The starting design is an 82-residue minibinder that lays one of its strands alongside a strand of its target, a bacterial flavin reductase.

Target sequence: MAIDEARFRQTMGYFASSVTVVTTQYNHQPYGITVSSFASLSLRPPLVLICIDTSLRTHDAIISAGCFAVNFLEKHQEHLSRRFASRDDNKFVNVSWFEGQLGLPLLENVHATIECKLHNTLPGGDHSIFVGEVAFTEVYEGSPLLYYRRGYHELKS

Starting binder sequence: GEEEHELEYKGGKKFKIEMGMEPGKKKKLKLEDNITVELLPLKMPDSDKVLVKVTVDINGRKIAMLFETIEDALENARDILN

Here is the predicted structure of the unmutated complex.
């Protein structure tokens, strides 16, 4: 018997995580999606992974661009998390961003950024696992935005 | 059709732009040797909407934004520049 989807999602919510927005750009078009499925993978070479739903435009844009960025949201940026979790075409309207060294959208005022060249793509059911080789990083003052059991949280100061 | 627009820079310099919302038909303004503003109408993938991507480049550092109108794009570019 397959596990109930609602129970699966509920259980996954007990794994507290930092909130990220994965971004890419292809043919001048910015793409982005809120992701909690980020992990560091390797030091030598420096690799990370993300898991992206194959039905999303951001999924295909990552493949076409051959690169992606990971934006670690800062504690005050719940609004960006909600915006980039939607499937709306207008996620970037009234959102400013910097273009990184790989030409990738880097969101303003985030806690950290990573720019990756696409290293490998692996299937994972209804998601692809994108392995990125880290090319550039930046870290900033502030605290991470956290997600736990359908709620947003911050670290205790 | 194309319409005339204006970008005011540093309280007195005015740059004229004649453009419309035809997707892909960009305009680039060189305000100084190291400062440019680019406007690019983009058709959204799943709709008939056309938005304007404005990119302000200062010494190679690019800041981009996406707006519904050229006027909003220029207003926000001016705010970044001033």
């Amino acid at each position: 018997m397959a596990i109930d989807e609602a129970r699966f999602r509920q259980t996954m919510g007990y794994f507290a995580s930092s909130v990220t927005v994965v971004t890419t750009q292809y043919n001048h078009q910015p793409y982005g999606i809120t992701v909690s499925s980020f992990a560091s993978l390797s030091l030598r070479p420096p690799l990370v992974l993300i898991c992206i739903d194959t039905s999303l435009r951001t999924h295909d844009a990552i493949i076409s661009a051959g690169c992606f960025a990971v934006n670690f949201l800062e504690k005050h940026q719940e609004h960006l998390s909600r915006r980039f979790a939607s499937r709306d075409d207008n996620k970037f309207v009234n959102v400013s961003w910097f273009e990184g060294q790989l030409g990738l959208p880097l969101l303003e005022n985030v806690h950290a950024t990573i720019e990756c060249k696409l290293h490998n793509t692996l299937p994972g059911g209804d998601h692809s696992i994108f392995v990125g080789e880290v090319a550039f990083t930046e870290v900033y003052e502030g605290s991470p935005l956290l997600y736990y059991r359908r709620g947003y949280h911050e670290l205790k100061s | 059709g194309e319409e005339e627009h204006e970008l005011e820079y540093k309280g007195g310099k005015k740059f004229k732009i004649e453009m419309g919302m035809e997707p892909g038909k960009k305009k680039k303004l060189k305000l100084e040797d190291n400062i440019t503003v680019e406007l690019l109408p983009l058709k959204m993938p799943d709709s008939d909407k056309v938005l304007v991507k404005v990119t302000v480049d200062i010494n190679g550092r690019k800041i981009a934004m996406l707006f519904e109108t050229i006027e909003d794009a220029l207003e926000n570019a001016r705010d970044i520049l001033n």

All structures and changes in binding described here come from a computational assessment of predicted interfaces, not from measurement.

In the binder's sixth strand, K62, A64 and L66 form backbone hydrogen bonds with target E99, W97 and N94, respectively. On the neighbouring strand, binder K53 hydrogen-bonds to target Q25 and the backbone of H28. Binder L40 and L42 rest against target H28, and a loop carrying binder P45 and D46 reaches target R57.

## Variant 1: M44Q

Binder M44 lies in a loop and only grazes target Q29 and D89. As a variant of the starting design, M44Q is predicted to be a stronger binder, and it is carried forward. The glutamine hydrogen-bonds to target Q29, which also gains a contact with binder P45 but loses its bond to the binder K43 backbone. An amide probably suits this polar surface better than methionine does.

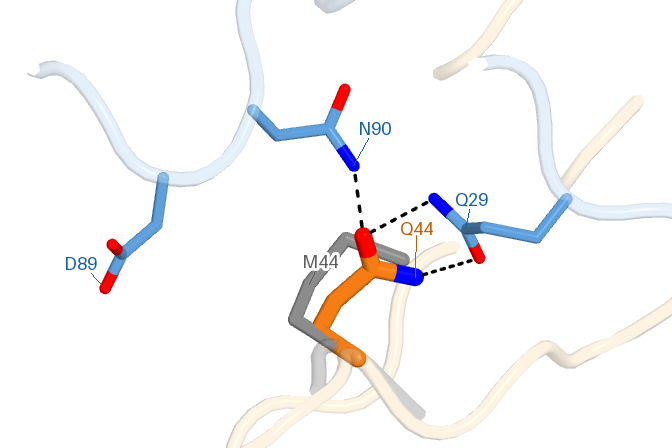
M44Q, with the old side chain in gray, the new one in orange and target Q29, D89 and N90 in blue. The close-ups each come from a single predicted structure, whose polar contacts are dashed; the text follows the consensus of the predictions, so the two can differ.

## Variant 2: L40I

Binder L40, in the fourth strand, leans on target H28. The change to isoleucine is classed as affinity-neutral in the prediction, so leucine stays. Isoleucine meets the same histidine, suggesting that either branching pattern can cover the ring.

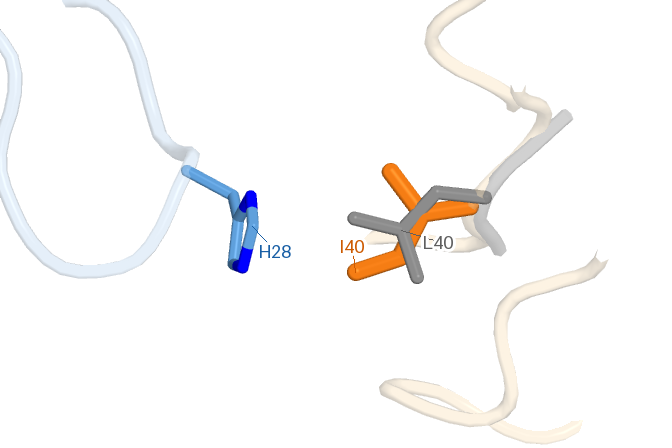
L40I beside target H28.

## Variant 3: A64K/M65I

In the sixth strand, binder A64 sits against target W97 and binder M65 against target S96. With A64K/M65I, the modelled complex seems more loosely bound, and neither change is kept. The lysine preserves alanine's contacts, and the isoleucine touches target N94, V95 and S96. However, binder K53 loses its hydrogen bond to target Q25 and a salt bridge to target E99. A second lysine nearby may disturb it, although the pair does not show which change is responsible.

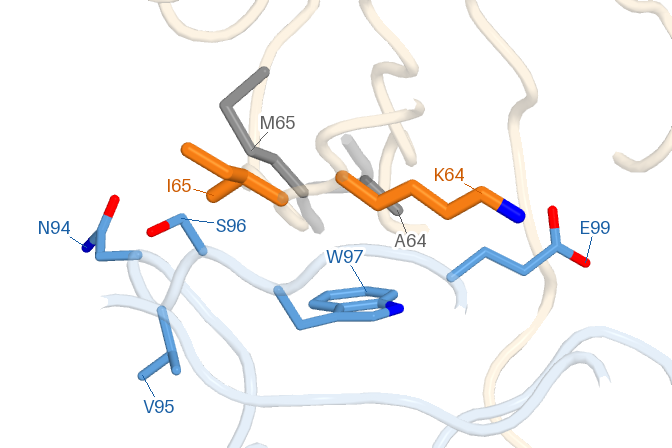
A64K/M65I with target N94, V95, S96, W97 and E99.

## Variant 4: L66Y

The side chain of binder L66 nestles among target F92, V93 and W97. Relative to the best design so far, L66Y is predicted to be a far weaker binder and is discarded. The variant cannot be placed reliably on the target, so its contacts are unknown. A larger ring bearing a hydroxyl may fit this hydrophobic patch poorly.

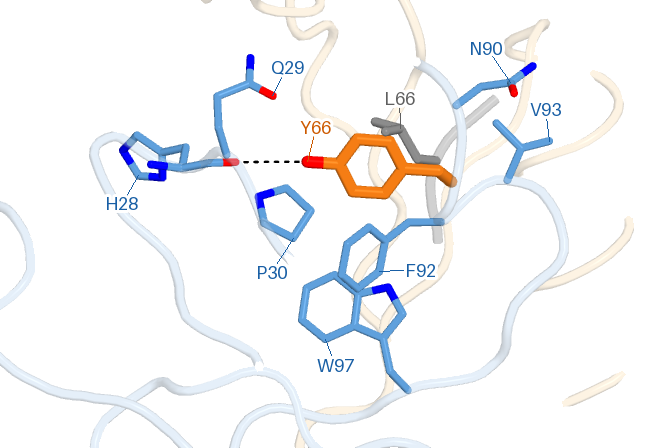
L66Y with target residues including P30, F92, V93 and W97.

## Variant 5: L40A

This change shortens the binder leucine that lies against target H28. The computed classification of L40A is affinity-reducing, and leucine is retained. Alanine makes no lasting contact with the target. Taken with the isoleucine result, this suggests that position 40 needs enough nonpolar bulk to reach the histidine.

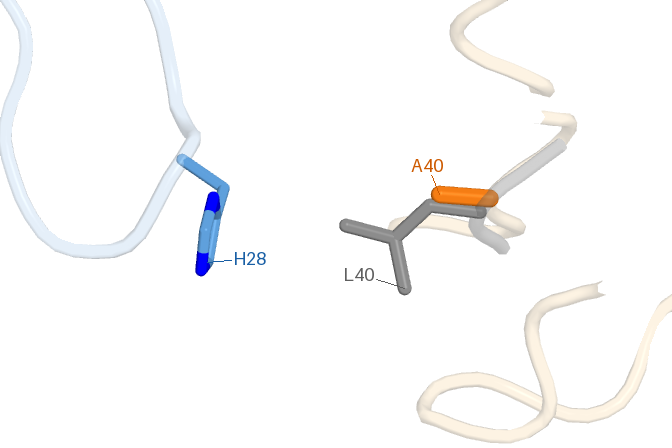
L40A near target H28.

## Variant 6: A64S/F67Q

Binder A64 pairs with target W97, while binder F67, further along the strand, only brushes target N94. With A64S/F67Q, the predicted complex seems more tightly bound, and both changes join M44Q. Serine keeps the backbone bond and packing with target W97, and the new glutamine hydrogen-bonds to target N94. Binder P45 gains contact with target Y31, and binder K53 meets target W97 while losing its salt bridge to E99. Replacing a poorly engaged ring with a hydrogen-bonding group plausibly helps, but this variant alone cannot divide the credit.

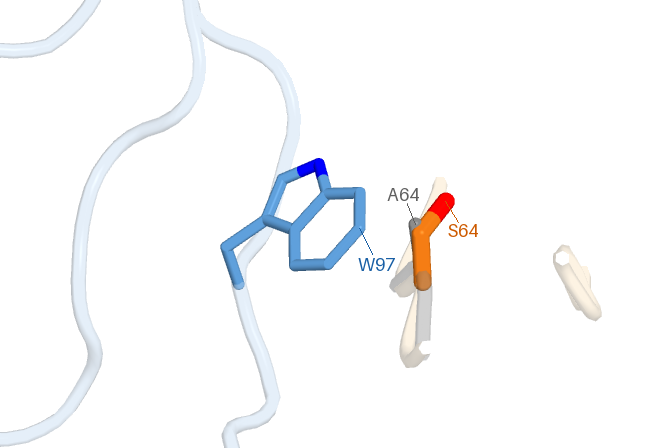
A64S against target W97.

## Variant 7: K49R

Binder K49 is a loop residue in marginal contact with target N90. K49R is expected to bind about as well as the best design so far and is not adopted. Arginine forms a salt bridge with target D89, but the cost of ordering a long side chain and displacing water may cancel the benefit.

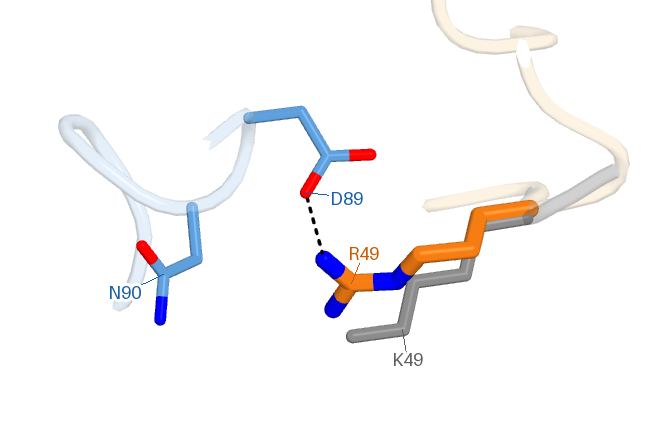
K49R near target D89 and N90.

## Variant 8: K62R

Binder K62 lies against target E99, and their backbones are hydrogen-bonded. K62R is predicted to be affinity-neutral, so lysine remains. Arginine preserves both contacts and adds a salt bridge to the same glutamate. Since lysine already supplies a positive charge here, the exchange probably alters little.

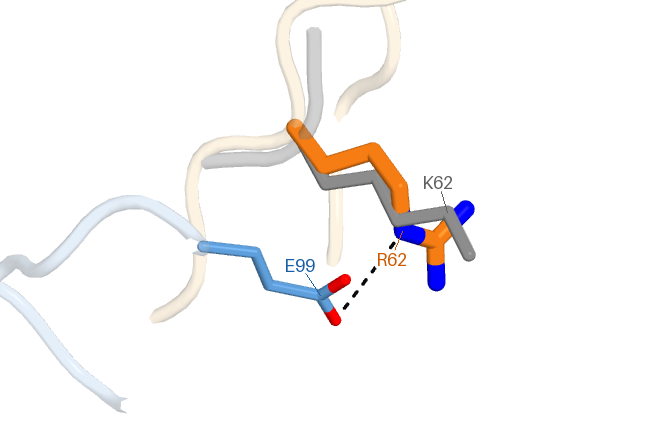
K62R alongside target E99.

## Variant 9: S64K

Binder S64 touches target W97 and bonds to its backbone. With S64K, the modelled complex seems more loosely bound, and serine is kept. Lysine holds those contacts and adds a salt bridge to target E99. Elsewhere, binder Q44 and K53 lose their hydrogen bonds to target Q29 and Q25, and binder P45 no longer rests on target R57. The bond to Q25 disappears in both variants with lysine at 64, suggesting that a long, positive side chain here unsettles binder K53.

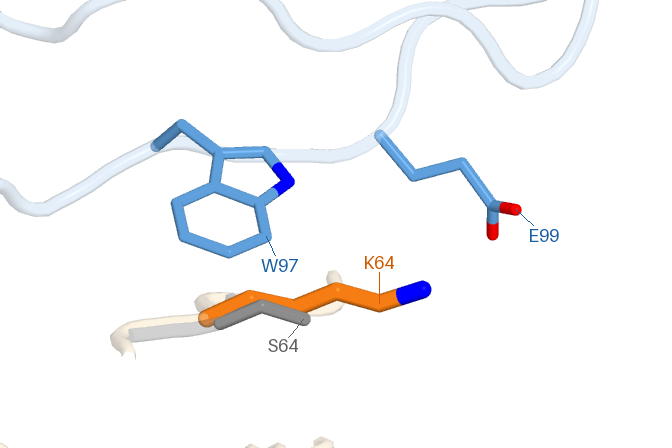
S64K with target W97 and E99.

## Variant 10: K53T/K62Y

Binder K53, in the fifth strand, bonds to target Q25 and H28 and touches W97, while binder K62 pairs with target E99. K53T/K62Y is predicted to be a much weaker binder than the best design so far, and both lysines stay. Tyrosine maintains the contacts at position 62, whereas threonine keeps only the contact with target W97. Binder L51 also shifts from target V93 to N90. The lost hydrogen bonds are a likely cause, though a penalty from tyrosine cannot be excluded.

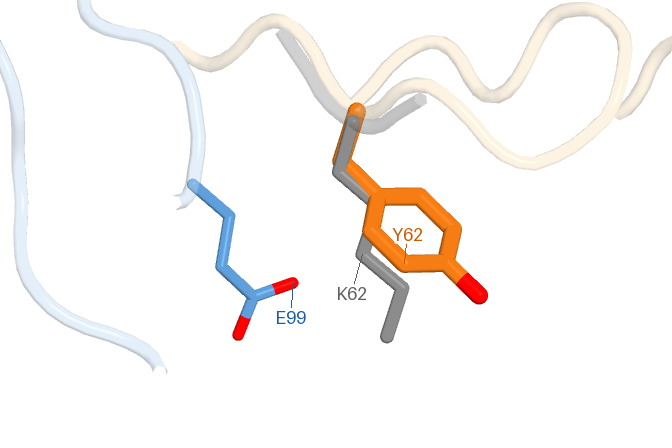
K62Y beside target E99.

## Variant 11: I63Q

In the best design so far, binder I63 in the sixth strand makes only glancing contact with target S96, W97, F98 and E108. I63Q is computed to be affinity-enhancing and is carried forward. Glutamine hydrogen-bonds to target S96 and lies against F98, while binder K62 gains a salt bridge to target E99. The new side chain seems suited to a mixed surface, being able both to bond with a serine and to rest on an aromatic residue.

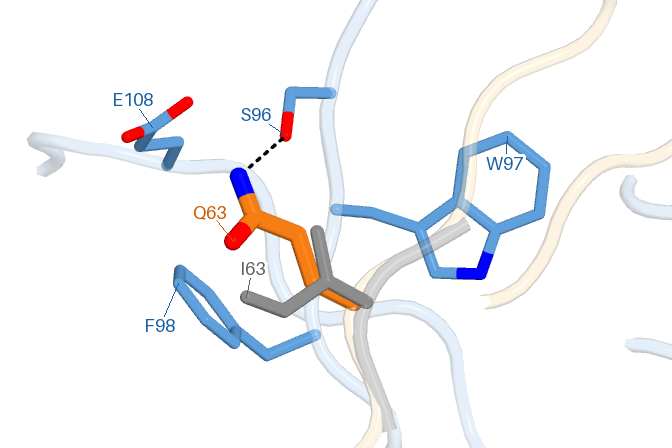
I63Q among target S96, W97, F98 and E108.

## Variant 12: D46E

Binder D46 extends from its loop to contact R57, in a target helix, and forms a salt bridge with it. With D46E, the predicted complex seems just as tightly bound, and aspartate stays. Glutamate reproduces both interactions, so the site apparently accommodates the extra length without profiting from it.

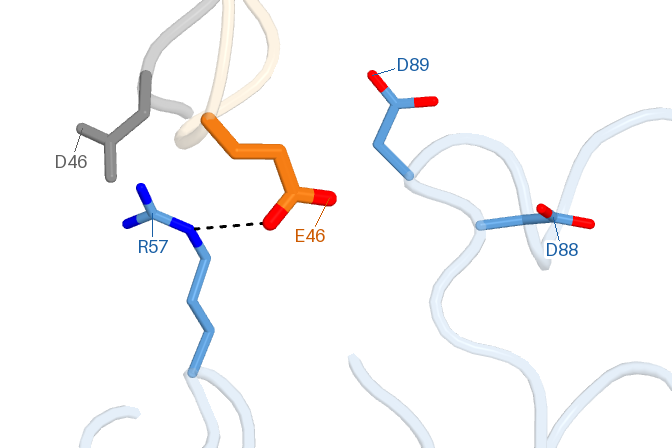
D46E with target R57, D88 and D89.

## Variant 13: L66F

Binder L66 now contacts target P30 as well as F92, V93 and W97. As a variant of the best design so far, L66F is predicted to be a weaker binder and is set aside. Phenylalanine adds contact with target Q29 and a backbone bond to F92, but loses contact with W97. Because tyrosine also fares poorly, the patch appears to prefer leucine's size and shape to an aromatic ring, even one without a hydroxyl.

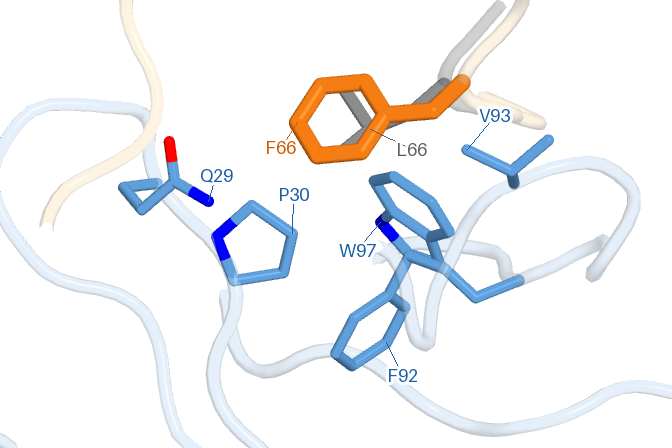
L66F among target Q29, P30, F92, V93 and W97.

## Variant 14: S64A

This change returns binder S64, which faces target W97, to the original alanine. Its predicted classification is affinity-neutral, and serine remains. Alanine makes the same contacts, although binder K62 loses its salt bridge to target E99. The hydroxyl thus seems dispensable, which points to F67Q as the likely source of the gain in variant 6.

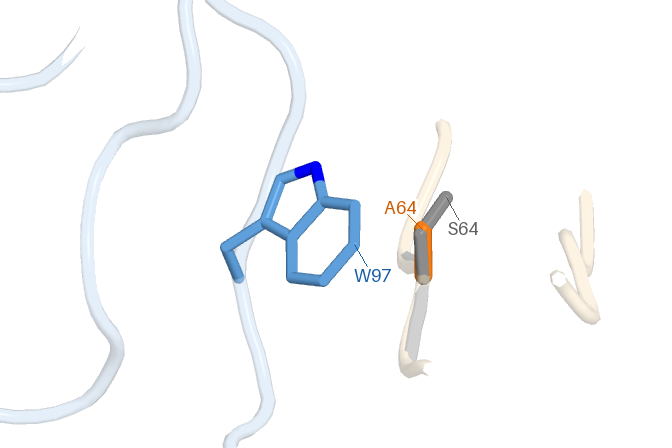
S64A against target W97.

## Variant 15: D46S

Here binder position 46 loses the charge that pairs with target R57. With D46S, the modelled complex seems about as tightly bound as before, and the change is not adopted. Serine gives up the arginine and hydrogen-bonds to target D89 instead. One polar interaction may compensate for the other, and removing a negative charge near that target aspartate may also help.

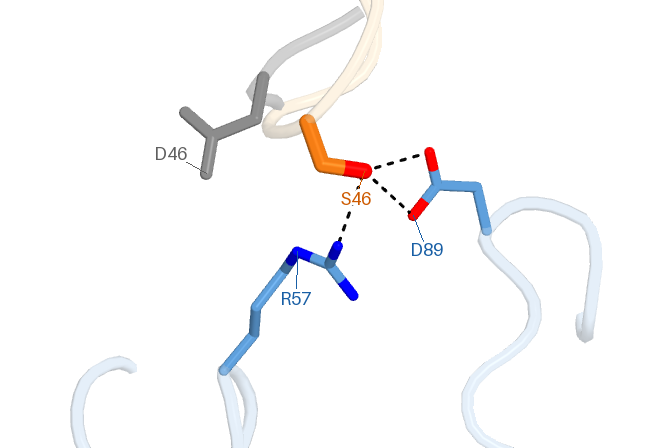
D46S near target R57 and D89.

## Variant 16: L42F

Binder L42, in the fourth strand, rests on target H28. L42F is expected to bind more weakly than the best design so far, so leucine stays. Phenylalanine lies against target Q29 instead. That residue regains its bond to the binder K43 backbone but loses its hydrogen bond with binder Q44 and its packing with P45. The salt bridge from binder D46 to target R57 also breaks. The larger ring probably displaces the adjoining binder loop.

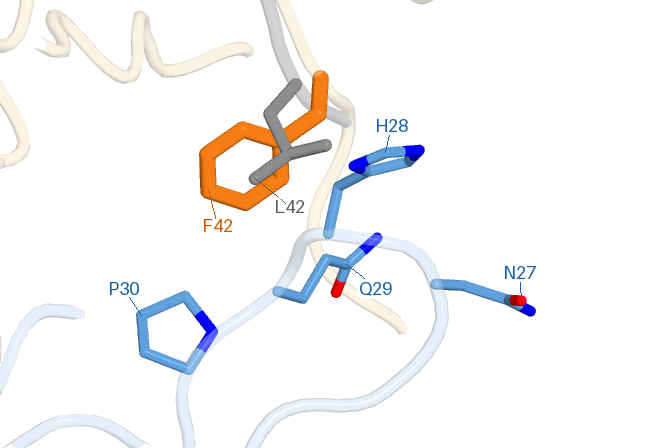
L42F with target N27, H28, Q29 and P30.

## Variant 17: N59D

Binder N59 occupies a loop with no persistent target contact. N59D is computed to be affinity-neutral and is not kept. Aspartate does not engage the target either, and its charge is presumably too distant to matter.

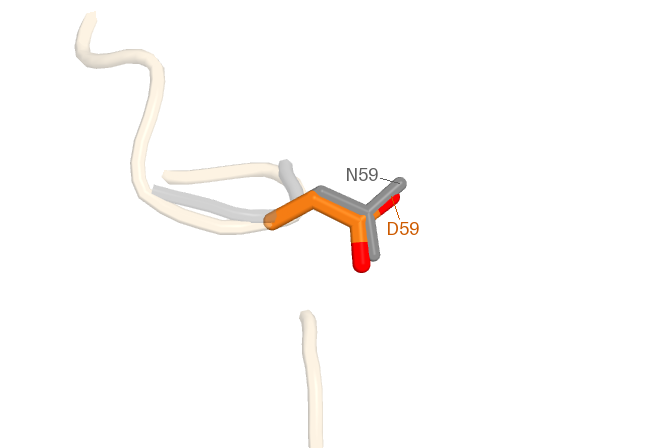
N59D, with no target residue close enough to be drawn.

## What the target favors

The best design overall is M44Q/I63Q/A64S/F67Q. It is predicted to bind far more strongly than the starting design, and its interface is modelled with confidence.

Final binder sequence: GEEEHELEYKGGKKFKIEMGMEPGKKKKLKLEDNITVELLPLKQPDSDKVLVKVTVDINGRKQSMLQETIEDALENARDILN

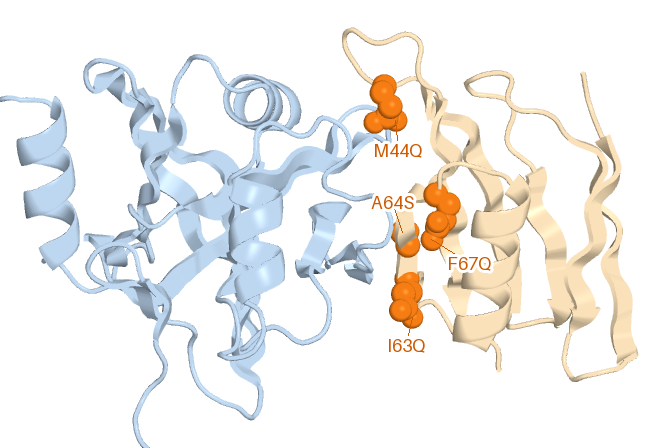
The final complex, with the target in pale blue, the binder in pale orange and side chains that differ from the start as orange spheres.

The predictions favor a binder strand whose backbone at positions 62, 64 and 66 pairs with target E99, W97 and N94. Position 62 accepts lysine or arginine, position 64 suits a small residue such as alanine or serine, and position 66 does best with leucine against target F92, V93 and W97. Beside this strand, the favored arrangement has leucine or isoleucine at 40 and leucine at 42 covering target H28. Lysine at 53, reaching target Q25 and H28, also appears worth preserving, although it is changed only as part of a pair.

Around this core, the predicted gains come where glutamine replaces a loosely engaged hydrophobic residue and finds a hydrogen-bond partner: binder 44 with target Q29, 63 with S96 and, by inference, 67 with N94. Binder position 46 tolerates aspartate, glutamate or serine, and extra salt bridges from arginine at 49 or 62 bring no clear benefit. The predictions argue against aromatic rings at 42 and 66, lysine at 64, trimming position 40 to alanine, and the combination K53T/K62Y.